Designing a minibinder against a Melainabacteria nucleotidase

A phenylalanine on a surface loop, its ring within reach of several binder side chains, is the landmark of this site on a nucleotidase from Candidatus Melainabacteria. The binder is a 74-residue miniprotein. All structures and binding effects described here are computed, and nothing has been measured.

Target sequence, possibly one domain of the enzyme: MVNRKFGVDIGGVLIGRENDGTDTSFFGPNYLLTTQVPQAFESIKKLREADFDVYLVSKCGASTEKKTLDWLEHHNFYDLTNVDRNRVRFCRQRAEKAGICDEIGVTHFIDDRLEVLSYLVNVEHLFLINADAKEVRRYQHFLPKVNMVRTWPEVLDLALAALVS

Starting binder: MDEKLLKELLEELKPYMTEEELEKTEKEVREKFSDEEVRRFLDYMKYFNPWELNSIAAGKNFEEMFNYQEKKLQ

Here is the predicted structure of the unmutated complex.
């Protein structure tokens, strides 16, 4: 059995940002109506079907943690993806995300922040989704170490291709 | 302390904080910060998206958030 552990950031990776600035923004009054990043649930389910153990890892405060857990239940995330509820991790400080990944033995990680990925020095496969151009320029020296993608299906293609190598 | 200004600050922070954290923030701001500093903080908040503000607020008191924003935007 191959033991592969896929870490997934939440903000901008699972919980979408297309609703930002509206009543259904995750930081607005109707946060349960914030939509997922396109094809995120479906793609995570396919990772589970390919025998990845999937973890959600998020840096946030207590208020956002509660809202995030509520959102996951509201959208039936756990049943739709087959991710266990005990695979969700929260931390308060930037450095803690790397520590969580090291403790779990995360092999793959997806984030929308290149700076964050730069701290995950022990993770073999890094995915940068929907990268901000200004951040890419600022951290350009690290870019060769990540897989730049625009969609969740691209992440799947790359992660599954690595299994065949 | 301008009470209208303080109310505006707390409303802007409310999406990122528990009621307990807001109460602690209000006390800290009244004790340690001027109206001018609060206005600067509110102006700084406009340069960050909501997920960035969430990340900034996580694990920080108001002074730490204020200092972080000043450093980041210099």
């Amino acid at each position: 059995m191959v033991n592969r552990k896929f870490g997934v950031d939440i903000g901008g990776v699972l919980i979408g940002r297309e609703n930002d600035g509206t009543d259904t923004s995750f930081f607005g009054p109707n946060y349960l109506l914030t939509t997922q990043v396109p094809q995120a649930f479906e793609s995570i389910k396919k990772l589970r079907e390919a025998d990845f153990d999937v973890y959600l890892v998020s840096k946030c405060g207590a208020s956002t943690e509660k809202k995030t857990l509520d959102w996951l239940e509201h959208h039936n995330f756990y049943d739709l993806t087959n991710v266990d509820r005990n695979r969700v991790r929260f931390c308060r400080q930037r450095a803690e995300k790397a520590g969580i990944c090291d403790e779990i033995g995360v092999t793959h990680f997806i984030d929308d922040r290149l700076e964050v990925l730069s701290y995950l020095v022990n993770v073999e496969h890094l995915f940068l989704i929907n990268a901000d151009a200004k951040e890419v320029r600022r951290y350009q020296h690290f870019l060769p170490k990540v897989n730049m993608v625009r969609t969740w299906p691209e992440v799947l293609d790359l992660a599954l291709a690595a299994l065949v190598s | 302390m301008d009470e209208k200004l303080l109310k505006e600050l707390l409303e802007e922070l409310k999406p990122y904080m528990t009621e307990e954290e807001l109460e602690k923030t209000e006390k800290e701001v009244r004790e340690k910060f001027s109206d001018e500093e609060v206005r600067r903080f509110l102006d700084y908040m406009k340069y960050f998206n909501p997920w960035e503000l969430n990340s900034i607020a996580a694990g920080k008191n108001f002074e730490e958030m204020f200092n972080y924003q000043e450093k980041k935007l210099q």

That phenylalanine is target F27. At the start, binder P15, Y16, P50, W51 and N54 gather around it, while binder S55 and A58 meet target K59 and C60. Every change is made in the binder, and each mutant is built from and compared with the best design so far, initially the starting binder.

Mutant 1. Q: Binder Y16, in a loop, packs against target F27. What does Y16I do? A: Predicted binding is reduced, and the tyrosine stays. Isoleucine still rests on F27, and a close approach of like charges, binder K60 and target K59, disappears. Neither observation explains the loss.

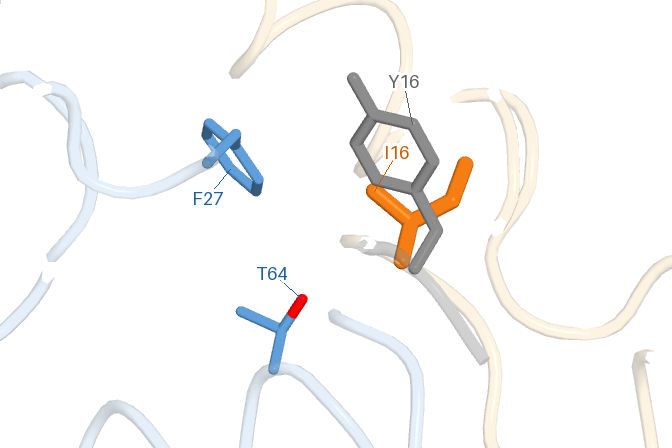
Y16I with target F27 and T64; in close-ups the old side chain is gray, the new one orange and target residues blue. Dashes in these pictures mark polar contacts in a single prediction; some don't hold up in repeat predictions, and the text doesn't count them.

Mutant 2. Q: Binder loop residue A58 sits against target C60, while nearby binder N61 has no lasting target contact. How does A58S+N61D fare? A: The predicted effect is negative. Serine keeps the C60 contact and hydrogen bonds to the backbone of target G61; D61 stays clear of the target. The new bond may not repay the cost of taking a hydroxyl out of water, but the aspartate could also be responsible.

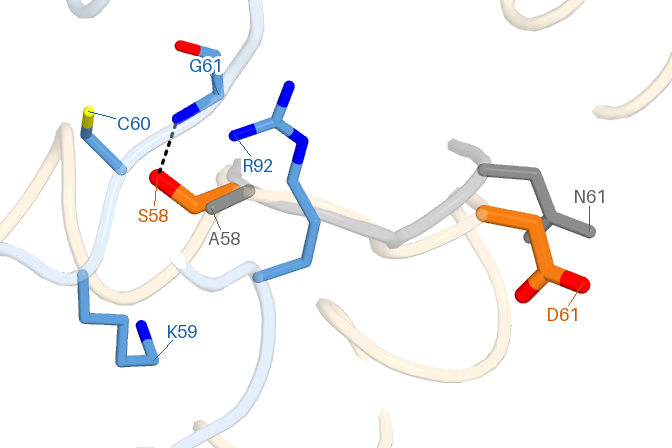
A58S+N61D with target K59, C60, G61 and R92.

Mutant 3. Q: Binder A58 contacts target C60, and binder K72, in helix 5, grazes target E115. What follows from A58R+K72I? A: Predicted binding is sharply reduced. The mutant has no reliable bound arrangement, so its contacts cannot be described. Arginine adds bulk and charge at the interface while isoleucine removes a charge, and this pair alone cannot show which matters.

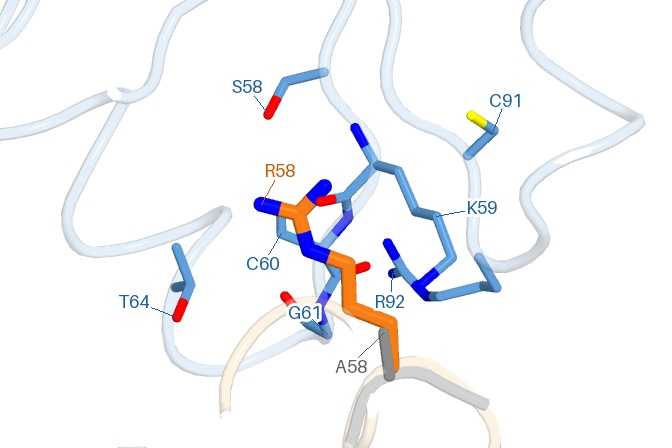
A58R overlaid on the earlier design's pose, with target K59, C60, G61 and R92 among the residues drawn.

Mutant 4. Q: What does A58R do by itself, replacing the methyl group that meets target C60? A: The predicted effect is strongly negative, again with no dependable placement of the binder. This change is therefore damaging without K72I. A long, positive side chain probably fits poorly in a spot flanked by target K59 and R92, both positive themselves.

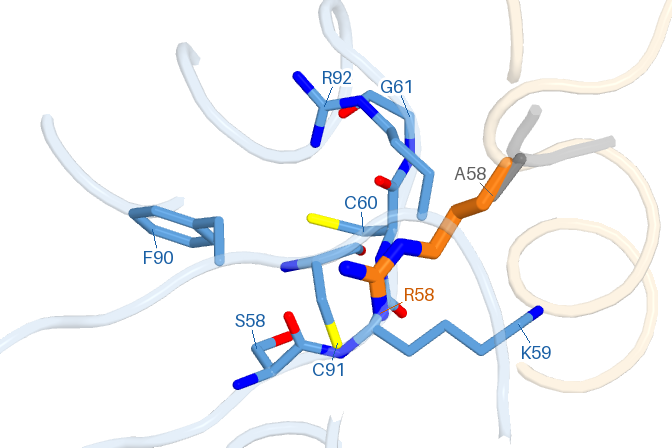
A58R overlaid on the earlier design's pose, with target K59, C60, C91 and R92 among the residues drawn.

Mutant 5. Q: Binder L5, in helix 1, makes no regular target contact, and binder loop residue T18 lies against target A62 and S63. What about L5T+T18S? A: This pair reduces predicted binding. T5 remains out of contact, and S18 no longer holds against A62 and S63. Threonine's methyl group may supply that packing, although losing a leucine could also unsettle the binder's own helix.

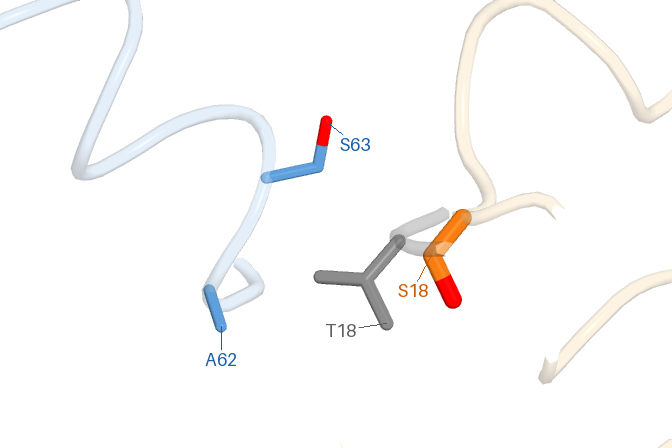
T18S with target A62 and S63.

Mutant 6. Q: Binder I56, in helix 4, only brushes target K59. What is the effect of I56K? A: Predicted binding is greatly reduced, and the complex cannot be modelled with confidence. The lysine would bring positive charge toward target K59, R92 and R94, so repulsion is plausible. The isoleucine may also support the binder's own fold.

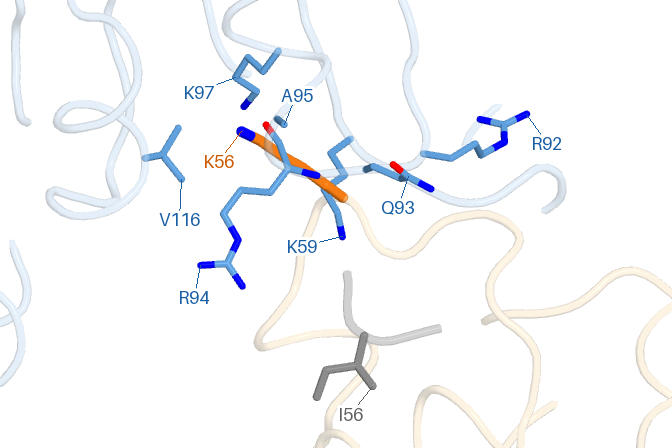
I56K overlaid on the earlier design's pose, with target K59, R92, R94 and K97 among the residues drawn.

Mutant 7. Q: Binder A58 rests on target C60, and its loop neighbor G59 lightly touches target R92. How does A58V+G59S compare? A: The predicted effect is large and negative, with no trustworthy binding position. Both side chains grow, which may crowd a closely fitted loop. Glycine also permits backbone angles that serine adopts less easily, so either change could be at fault.

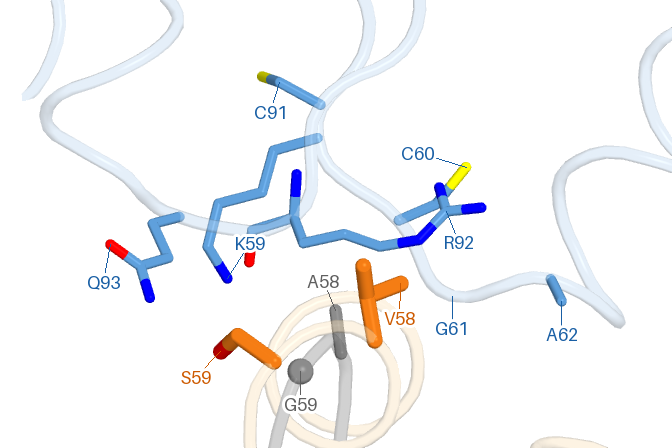
A58V+G59S overlaid on the earlier design's pose, with target K59, C60, G61 and R92 among the residues drawn.

Mutant 8. Q: Binder loop residue P15 packs against target F27, and its backbone hydrogen bonds to target K67. Binder Y68, in helix 5, skims target R94. What does P15R+Y68W do? A: Predicted binding is essentially unchanged, and the pair is not kept. R15 makes only glancing contact with target F27, S63 and K67, and W68 makes no consistent contact. The old interactions may be worth little, or the two changes may offset each other.

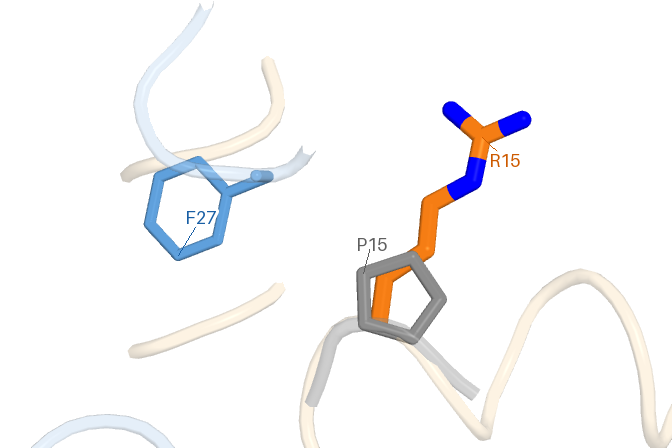
P15R with target F27.

Mutant 9. Q: With binder A58 against target C60 and binder G59 at the edge of target R92, what comes of A58I+G59F? A: Predicted binding is much reduced, and no convincing complex emerges. Extra hydrophobic surface helps only where there is room for it, and this loop probably has little. The two changes cannot be judged separately.

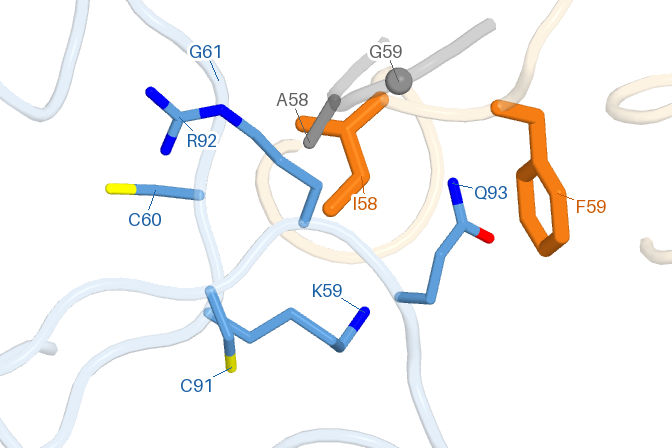
A58I+G59F with target K59, C60, G61 and R92 among the residues drawn.

Mutant 10. Q: In binder helix 4, N54 packs against target F27 and T64 and hydrogen bonds to T64, while S55 makes side-chain and backbone hydrogen bonds with target K59. What happens with N54D+S55D? A: Predicted binding is improved, and this becomes the best design so far. D54 preserves the asparagine's contacts. D55 keeps the backbone bond and forms salt bridges with target K59 and R94. Negative charge likely complements this basic patch, though neither change is tested alone here.

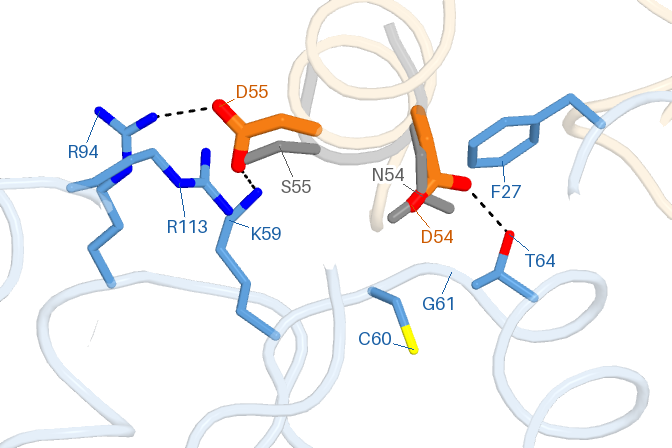
N54D+S55D with target F27, K59, T64, R94 and R113 among the residues drawn.

Mutant 11. Q: Binder loop residue M17 has a slight contact with target S63, and binder Q69, in helix 5, has no persistent one. What does M17L+Q69L bring? A: The predicted effect is positive, so both leucines join the aspartates in the best design so far. L17 still just reaches S63, and L69 stays off the target. The contacts do not account for the gain; better packing within the binder is one possibility.

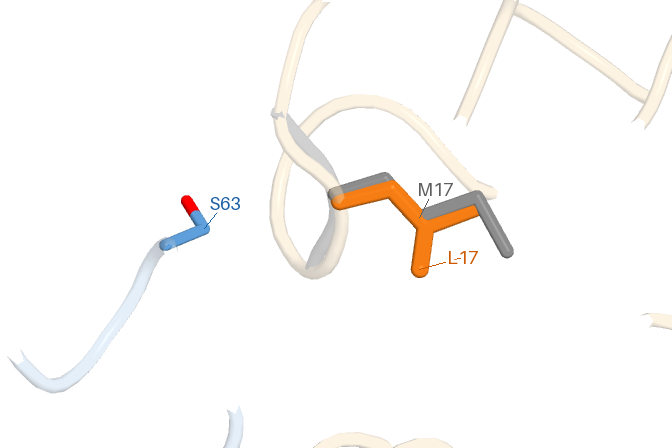
M17L with target S63.

Mutant 12. Q: Binder loop residue K60 began near target K59 but now has no stable target contact. How does K60F perform? A: It reduces predicted binding, and the lysine is retained. Phenylalanine finds no partner on the target either, so the interface offers no explanation. An exposed loop position may simply suit a charged side chain better than an oily ring.

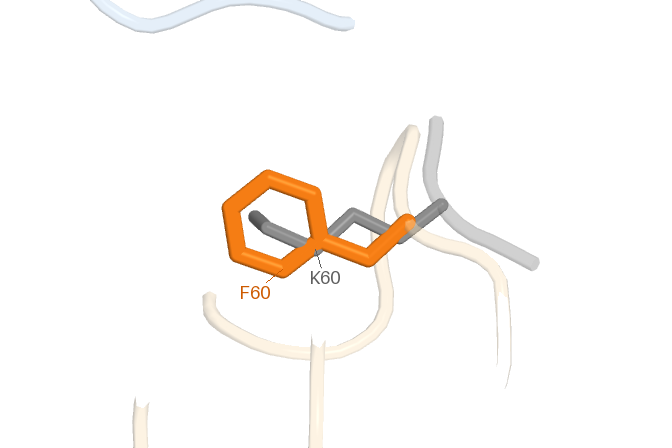
K60F, with no target residue near enough to be drawn.

Mutant 13. Q: Binder Y16 still packs against target F27. What does Y16I do in a binder carrying N54D+S55D+M17L+Q69L? A: This time predicted binding is improved, and I16 enters the best design so far. Isoleucine maintains the F27 contact, and binder D54 gains a hydrogen bond to the backbone of target G61. The smaller side chain may let the revised binder settle differently. Set beside mutant 1, this shows that a change's predicted effect can depend on the rest of the sequence.

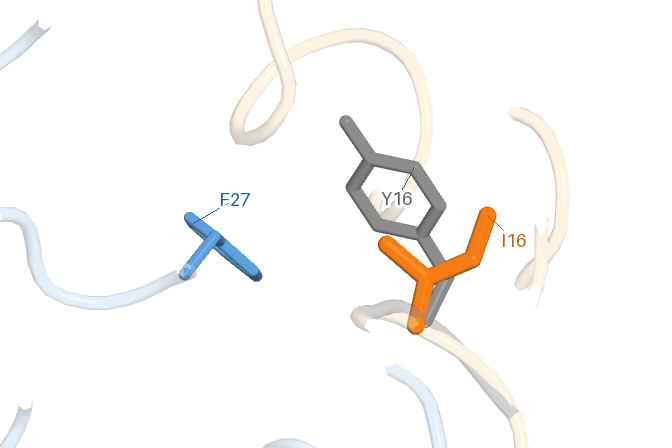
Y16I with target F27.

Mutant 14. Q: Binder P50, in helix 4, also lies against target F27. What is the result of P50I? A: The predicted effect is negative. Isoleucine still contacts F27, but binder D54 loses its bond to the target G61 backbone. Proline's rigid ring may set the helix geometry that positions D54, something hydrophobic contact alone would not replace.

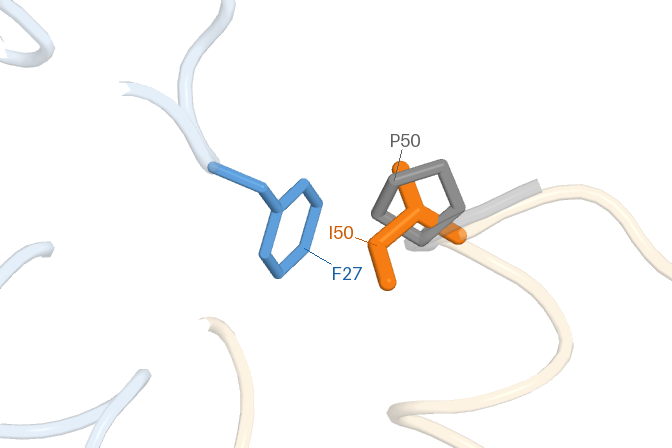
P50I with target F27.

Mutant 15. Q: Binder D55 now forms salt bridges with target K59 and R113, and its backbone hydrogen bonds to K59. What does D55Q do? A: Predicted binding is strongly reduced. Glutamine keeps the backbone bond and hydrogen bonds to R113, but the salt bridges are gone, as is a hydrogen bond from binder W51 to target D20. This single change suggests that the basic patch favors a short, negative side chain over a longer, neutral one.

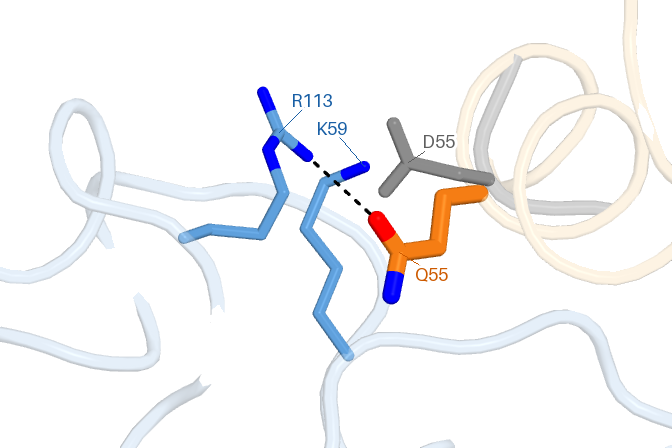
D55Q with target K59 and R113.

Mutant 16. Q: The backbone of binder P15 hydrogen bonds to target K67, and binder G59 grazes target R92. How does P15E+G59F fare? A: The predicted effect is heavily negative. E15 keeps the backbone bond, adds a salt bridge to K67 and packs against target F27 and G28, while F59 has no lasting contact. Elsewhere, binder K72 pairs with target E115 but nears target R113, and binder E52 nears the like-charged target D132. Binder W51 loses its bond to target D20, binder D55 its backbone bond to target K59, and binder A58 its packing on target C60. Phenylalanine may distort the loop and shift the binder, though its role is not isolated.

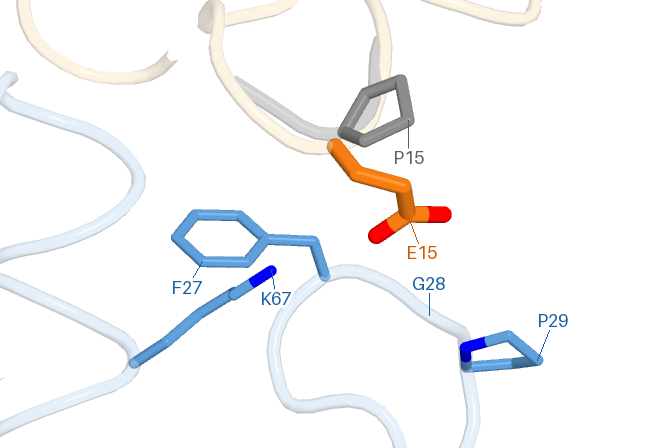
P15E with target F27, G28, P29 and K67.

Mutant 17. Q: Binder A58 now packs against both target C60 and R92. What follows from A58G? A: Predicted binding is markedly reduced. Glycine makes only faint contact with target C60, G61 and R92. Removing the methyl group probably leaves a gap and loosens the loop. Every mutant with a larger residue here also fares worse, suggesting that alanine closely matches the space.

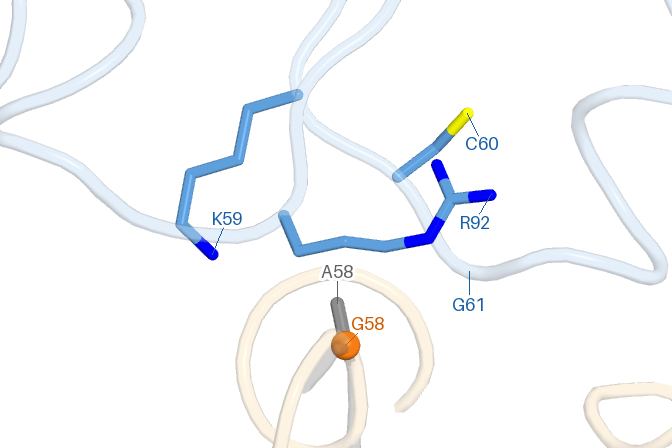
A58G with target K59, C60, G61 and R92.

Mutant 18. Q: Binder T18 packs against target A62 and S63, which binder E21, in helix 2, touches lightly. What is the effect of T18V+E21D? A: The pair greatly reduces predicted binding and is not adopted. Valine preserves the packing, while the shorter D21 falls out of contact. So small a difference hardly explains so large a loss. Threonine's hydroxyl may cap the start of helix 2, and aspartate favors helices less than glutamate, so either change could disturb the binder's shape.

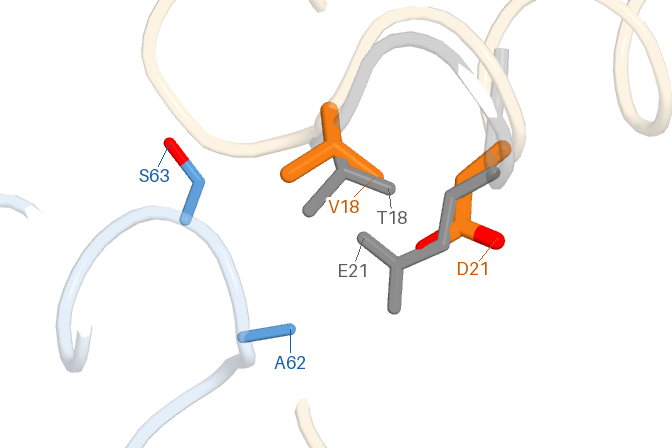
T18V+E21D with target A62 and S63.

The best design overall is mutant 13, which carries Y16I+M17L+N54D+S55D+Q69L. Its predicted binding is greatly improved over the start, and its interface is modelled with confidence.

Final binder: MDEKLLKELLEELKPILTEEELEKTEKEVREKFSDEEVRRFLDYMKYFNPWELDDIAAGKNFEEMFNYLEKKLQ

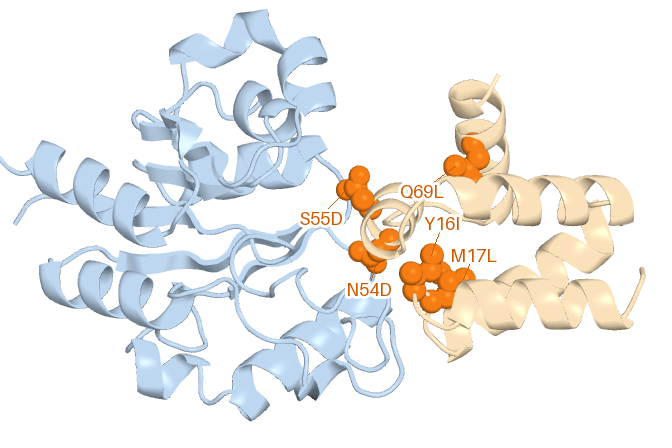
The whole final complex, with the target pale blue, the binder pale orange and side chains that differ from the start as orange spheres.

The predictions favor a binder that surrounds target F27 with nonpolar side chains: proline at 50, tryptophan at 51 and, once the other retained changes are present, isoleucine at 16. Binder W51 is never varied, but it also packs against target G11, I15, R17 and F26 and hydrogen bonds to target D20.

Beside this cluster, the predictions favor aspartate at binder 55, paired with target K59 and R113. They also support aspartate at 54, which hydrogen bonds to target T64 and the G61 backbone, although it is tested only together with D55. Binder 58 does best as alanine, against target C60 and R92. Glycine at 59 and threonine at 18, the latter against target A62 and S63, are worth keeping on the weaker evidence of paired changes. The leucines at binder 17 and 69 help as a pair for reasons the contacts leave open.

The predictions disfavor positive charge at binder 56 or 58, loss of the negative charge at 55, shrinking residue 58, and added bulk in the loop at 58 to 60. A new hydrogen bond or salt bridge appears useful only when the rest of the fit survives.